Reading substitutions in a nanobody against a thioredoxin family protein

A surface built from strands, neighboring helices and loops presents a mixed chemical problem. On this thioredoxin family protein from Microbacteriaceae, greasy side chains lie among charged ones and exposed backbone, and a binder must make up for the water it displaces from the polar groups. All structures and outcomes here are computed predictions rather than measurements, and real binding may differ.

Target sequence: MKLLFFASSFCEPCIQTRAVLDQASTLVPALTIAELDAVSHEAEAERAGIRSTPTVIVLDQDDAEVFRAEGVPTLNQVLVALAKAV

Starting nanobody: QVQLVESGGGSVQAGGSLRLSCAASGNTSSLYEMGWFRQGPGKEREGVASIFTGFGIPYYTDSVKGRFTISQDNAKNTIYLQMNSLKPEDTAMYFCAGSTSGWLRAGEEEQFDYWGRGTQVTVSS

Numbering is sequential along each chain. Each candidate is compared with the parent sequence, the best design so far.

The first candidate changes phenylalanine 52 to tyrosine, glycine 54 to aspartate and leucine 104 to asparagine. In CDR2, Phe52 rests on target Ala34 and Leu36, and the Gly54 backbone hydrogen-bonds to target Lys2. In CDR3, Leu104 touches target Thr32 and pairs backbones with target Ile33 and Glu35. Does the combination help or hurt?

Result: It is predicted to hurt. Tyr52 adds a hydrogen bond to the target Glu35 backbone and the existing backbone bonds survive, but Asn104 loses the Thr32 contact. That loss may matter, though no single substitution can be blamed.

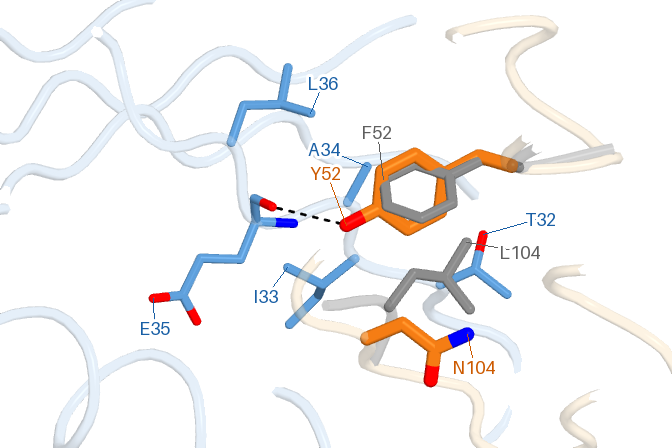
Phenylalanine 52 to tyrosine and leucine 104 to asparagine beside target Thr32 through Leu36, with old side chains gray, new ones orange and target residues blue. The close-ups each come from a single predicted structure, whose polar contacts are dashed; the text goes by what most predictions agree on, which may be fewer bonds.

Another candidate changes phenylalanine 55 to serine, isoleucine 57 to tyrosine and tyrosine 59 to threonine, all in CDR2. Phe55 covers target Lys2, Leu4, Thr32 and Ala34, Ile57 meets target Leu36 and Glu44, and Tyr59 grazes target His41. What is the binding outcome?

Result: A large predicted reduction. No reliable complex emerges. Removing the broadly engaged Phe55 ring is a plausible cause, but the three effects cannot be separated.

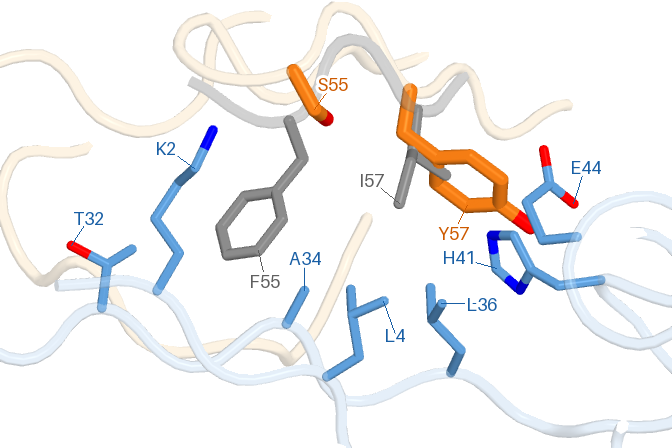
Phenylalanine 55 to serine and isoleucine 57 to tyrosine, overlaid on the parent's pose near target Lys2, Leu4, Leu36 and Glu44.

Now phenylalanine 55 to leucine is tried alone, replacing the ring that lies across the target's strands. Would you keep this variant or drop it?

Result: Drop it; predicted binding suffers badly. Leu55 reaches only target Lys2, and new contacts from binder Pro58 and Tyr59 to target His41 do not compensate. Hydrophobicity alone seems insufficient where a broad, flat ring can span the patch.

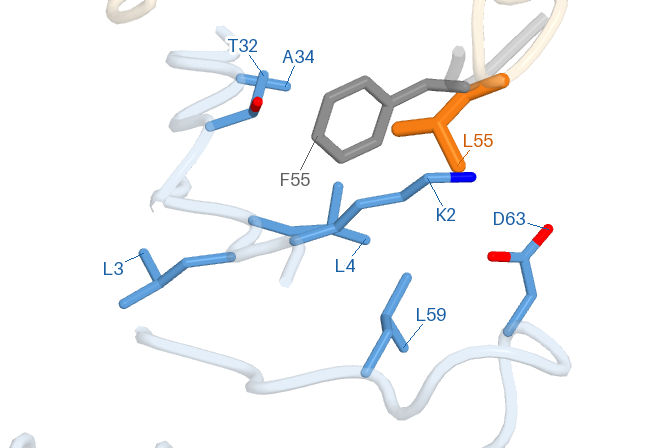
Phenylalanine 55 to leucine near target Lys2, Leu4, Thr32 and Ala34.

Consider proline 58 to threonine, leucine 104 to proline and glutamine 111 to valine. Pro58 brushes target His41 and Glu44, Leu104 pairs with the target strand, and Gln111 has no lasting contact. Could these weaken the interaction?

Result: Yes, they likely weaken it greatly. The model finds no dependable binding position. Proline lacks the amide hydrogen used in strand pairing, making position 104 the leading suspect, although it is not tested alone.

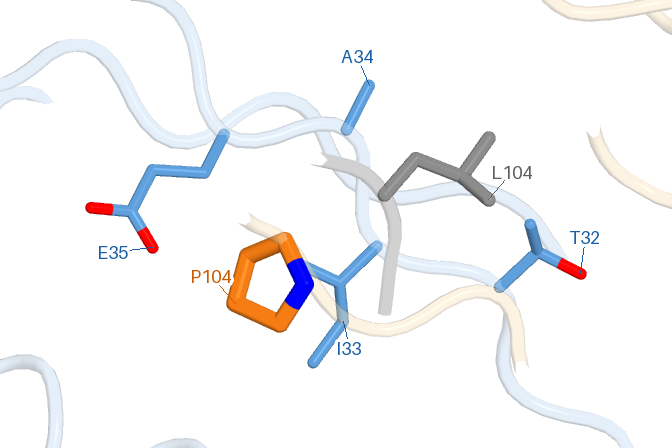
Leucine 104 to proline, superimposed on the parent's pose beside target Thr32 through Glu35.

Arginine 105 to asparagine alters a CDR3 residue that lies against target Glu35 and forms a salt bridge with it. Should it go forward?

Result: No; it is predicted to undermine binding severely. The placement of the nanobody becomes uncertain. Short, neutral asparagine cannot form a salt bridge, which suggests that arginine's reach and charge matter here.

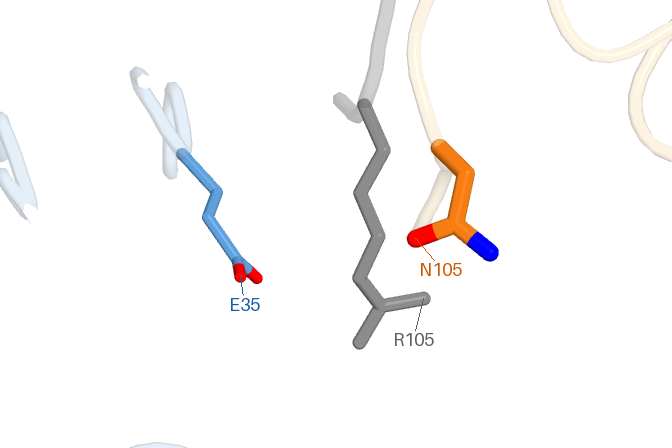
Arginine 105 to asparagine, laid over the parent's pose next to target Glu35.

Glycine 54 to aspartate returns by itself, at the position whose backbone bonds to target Lys2. What happens to binding?

Result: Predicted binding increases, and Asp54 enters the parent sequence. The same backbone bond persists and no salt bridge appears, so the contacts do not explain the gain. The first candidate's decline probably came from its other substitutions.

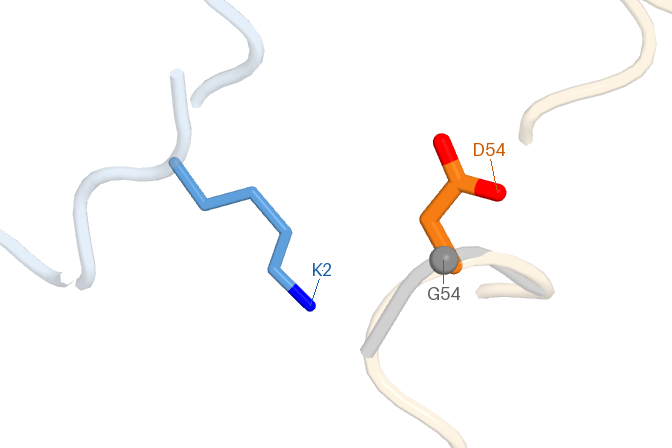
Glycine 54 to aspartate beside target Lys2.

Tryptophan 103 to serine changes a CDR3 residue that contacts target Phe5 and Ile33 on the strands and Arg18, Leu21 and Asp22 on a helix, while hydrogen-bonding to target Glu35. Does it help or hurt?

Result: It hurts greatly in the prediction. Ser103 retains only a faint touch on Ile33. The large indole apparently fills the space between helix and sheet while offering a hydrogen-bond donor, and serine is too small to do the same.

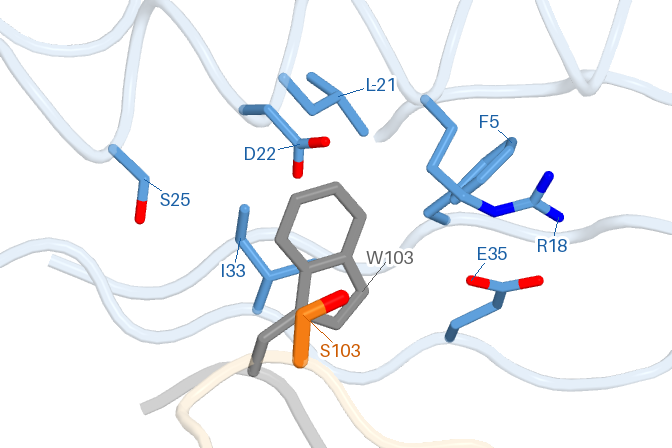
Tryptophan 103 to serine among target Phe5, Arg18, Leu21, Asp22, Ile33 and Glu35.

Aspartate 113 to lysine reverses a charge in CDR3, at a position with no persistent target contact. What is the binding outcome?

Result: No meaningful predicted shift, so the parent sequence stands. Lys113 also stays clear of the target, which probably explains why its charge matters little.

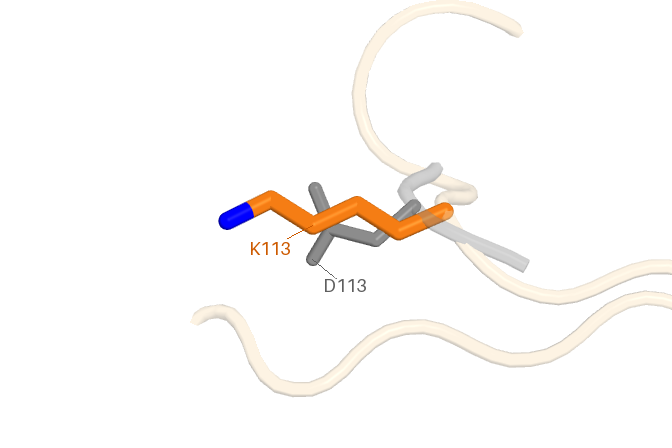
Aspartate 113 to lysine, with no target residue near enough to show.

The next candidate combines phenylalanine 55 to leucine, leucine 104 to isoleucine and arginine 105 to glutamate. Phe55 and Leu104 lie on the target's strands, while Arg105 bridges to target Glu35 and sits near the like-charged target Arg18. Would you keep it or drop it?

Result: Drop it; predicted binding falls sharply. No convincing complex forms. Leu55 is already costly alone, and Glu105 would be expected to repel Glu35. The effect of Ile104 cannot be read.

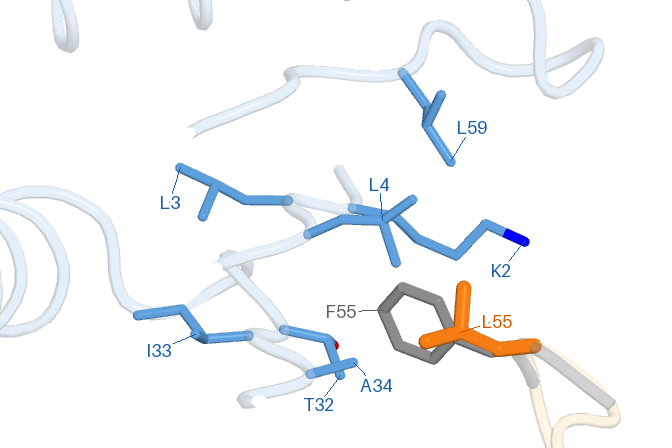
Phenylalanine 55 to leucine, placed on the parent's pose near target Lys2, Leu4, Thr32 and Ala34.

Take aspartate 54 to asparagine, proline 58 to threonine and glycine 102 to lysine. Asp54 bonds through its backbone to target Lys2, Pro58 skims target His41 and Glu44, and Gly102 in CDR3 pairs backbones with target Ile33. Could these weaken the interaction?

Result: Unlikely; they are predicted to strengthen it, and all three join the parent sequence. Both existing bonds remain. Lys102 also lies along target Thr32 and hydrogen-bonds to the target Pro29 backbone, the Thr58 backbone bonds to His41, and binder Phe55 now reaches Ile33. The wider interface may explain the gain, but the credit belongs to the group.

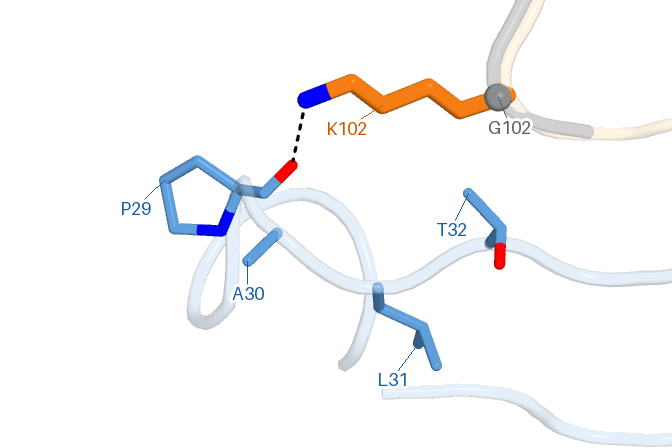
Glycine 102 to lysine beside target Pro29, Ala30, Leu31 and Thr32.

Tyrosine 32 to leucine changes a CDR1 residue that now rests on target Thr32. Should it go forward?

Result: It is optional; predicted binding is essentially unaffected, and Tyr32 stays. Leu32 hardly touches the threonine. Binder Leu104 picks up that contact as Lys102 loses it, and Phe55 leaves target Ile33. Packing around the threonine appears able to rearrange at little cost.

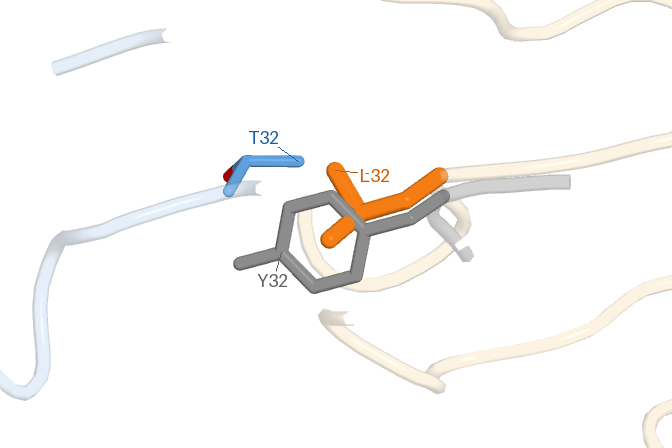
Binder tyrosine 32 to leucine next to target Thr32.

Isoleucine 57 to leucine, threonine 58 to valine and lysine 102 to histidine come together. Ile57 touches target Leu36 and Glu44, Thr58 bonds to target His41, and Lys102 engages target Pro29, Thr32 and Ile33. What happens to binding?

Result: Predicted binding decreases. Leu57 loses Glu44, Val58 only grazes His41, and His102 keeps just the backbone pairing with Ile33. Several small losses may add up, with none isolated.

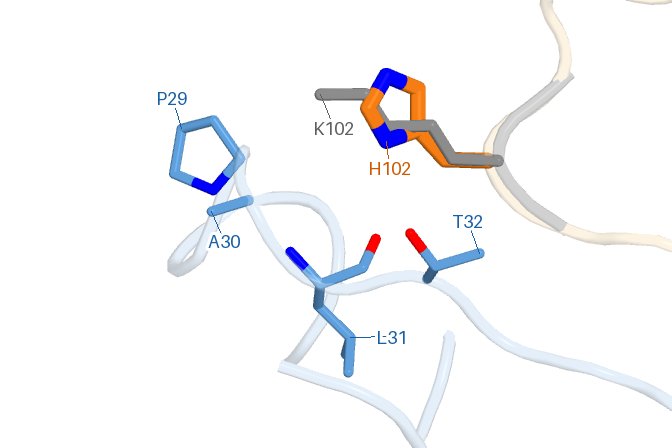
Lysine 102 to histidine near target Pro29 through Thr32.

Asparagine 54 to threonine revisits the backbone contact with target Lys2. Does it help or hurt?

Result: Neither, by prediction, and Asn54 stays. Thr54 makes the same bond. Every residue tried here preserves it, so this contact seems to depend little on the side chain.

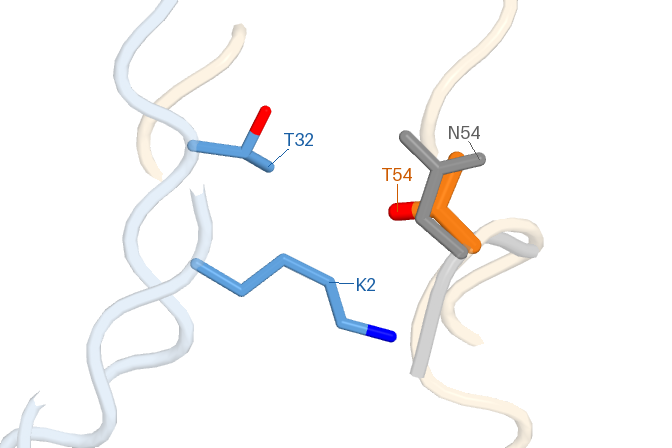
Asparagine 54 to threonine near target Lys2 and Thr32.

Lysine 102 to phenylalanine replaces the side chain that runs past target Thr32 to the Pro29 backbone. What is the binding outcome?

Result: A steep predicted reduction. The model cannot settle on a bound arrangement. Since glycine is tolerated here, losing the lysine's hydrogen bond is probably not the whole cause; a rigid ring may crowd the target loop.

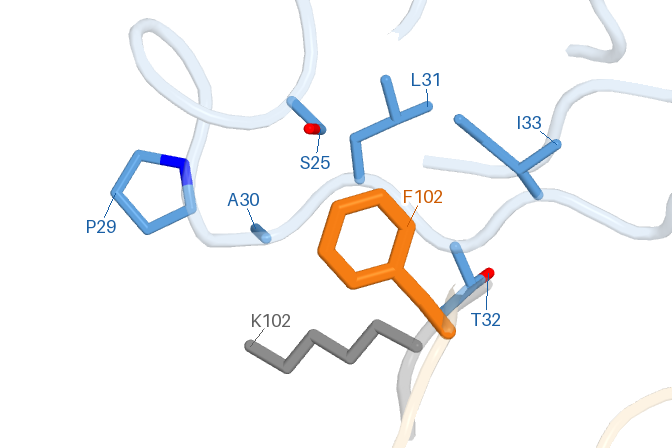
Lysine 102 to phenylalanine, overlaid on the parent's pose near target Ser25 and Pro29 through Ile33.

Tyrosine 32 to phenylalanine removes the hydroxyl from the ring touching target Thr32. Would you keep it or drop it?

Result: Either way; predicted binding hardly shifts, and the parent sequence is retained. Phe32 only brushes the threonine, and binder Lys102 loses its contact there. As with leucine, this suggests that position 32 contributes little.

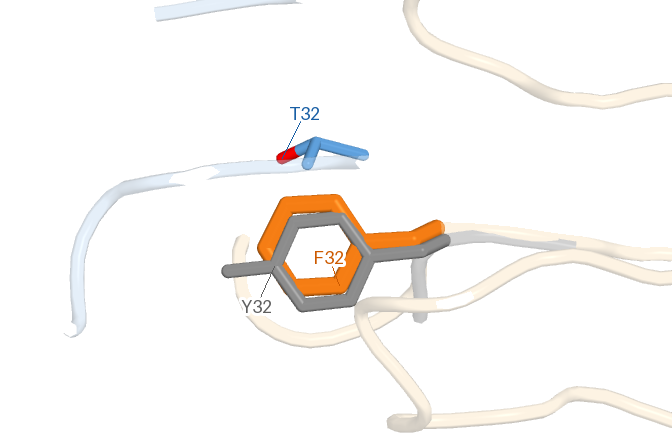
Binder tyrosine 32 to phenylalanine beside target Thr32.

Lysine 102 to glutamine puts a neutral amide at the position contacting target Pro29, Thr32 and Ile33. Could it weaken the interaction?

Result: Unlikely; predicted binding stays similar, and Lys102 remains. Gln102 bonds to the backbones of target Pro29 and Leu31 and keeps the Ile33 pairing, though binder Tyr32 and Phe55 lose some packing. A flexible hydrogen-bond donor seems to serve here without a positive charge.

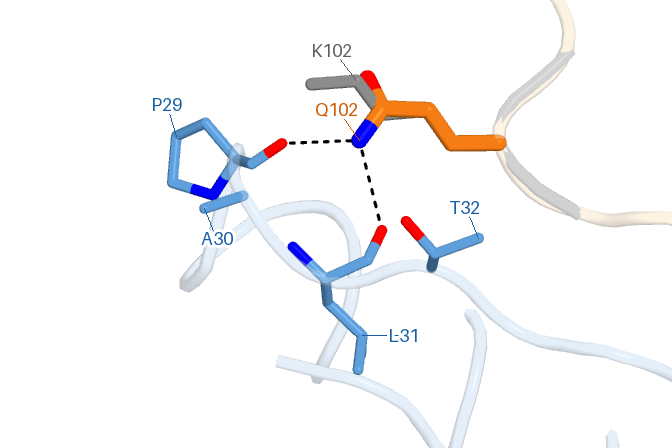
Lysine 102 to glutamine beside target Pro29, Leu31 and Thr32.

Glycine 107 to leucine adds a side chain at a CDR3 position with no stable target contact. Should it go forward?

Result: Yes; it is predicted to boost binding and becomes part of the parent sequence. Leu107 makes no steady contact either, and binder Thr58 loses its bond to target His41, so the contacts do not account for the gain. Leucine might restrain the loop, but that is conjecture.

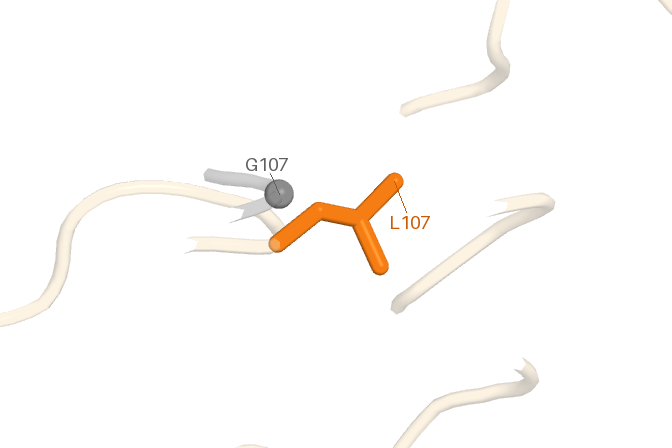
Glycine 107 to leucine, with no target residue close enough to draw.

This last candidate is the best overall, with far better predicted binding than the start and a confidently modelled interface. It carries Asn54, Thr58, Lys102 and Leu107.

Final nanobody: QVQLVESGGGSVQAGGSLRLSCAASGNTSSLYEMGWFRQGPGKEREGVASIFTNFGITYYTDSVKGRFTISQDNAKNTIYLQMNSLKPEDTAMYFCAGSTSKWLRALEEEQFDYWGRGTQVTVSS

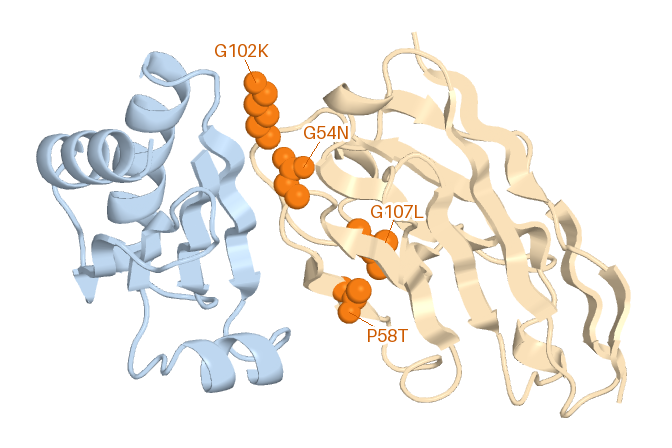
The final complex, with the target pale blue, the binder pale orange and side chains that differ from the start as orange spheres.

For this target, the predictions favor a CDR3 whose backbone at 102 and 104 pairs with target Ile33 and Glu35, supported by three side chains: Trp103 between helix and sheet, Arg105 against target Glu35, and Phe55 across the strands. Binder Phe52, Ile57 and Tyr59 extend the packing toward target Ala34, Leu36 and His41. Position 102 suits a flexible donor such as lysine or glutamine, 54 accepts small polar residues, and leucine is preferred to glycine at 107, while 32 and 113 tolerate the changes tried. The predictions argue against shrinking 55 or 103, removing the positive charge at 105, placing phenylalanine at 102 and, less certainly, interrupting the strand pairing with proline at 104.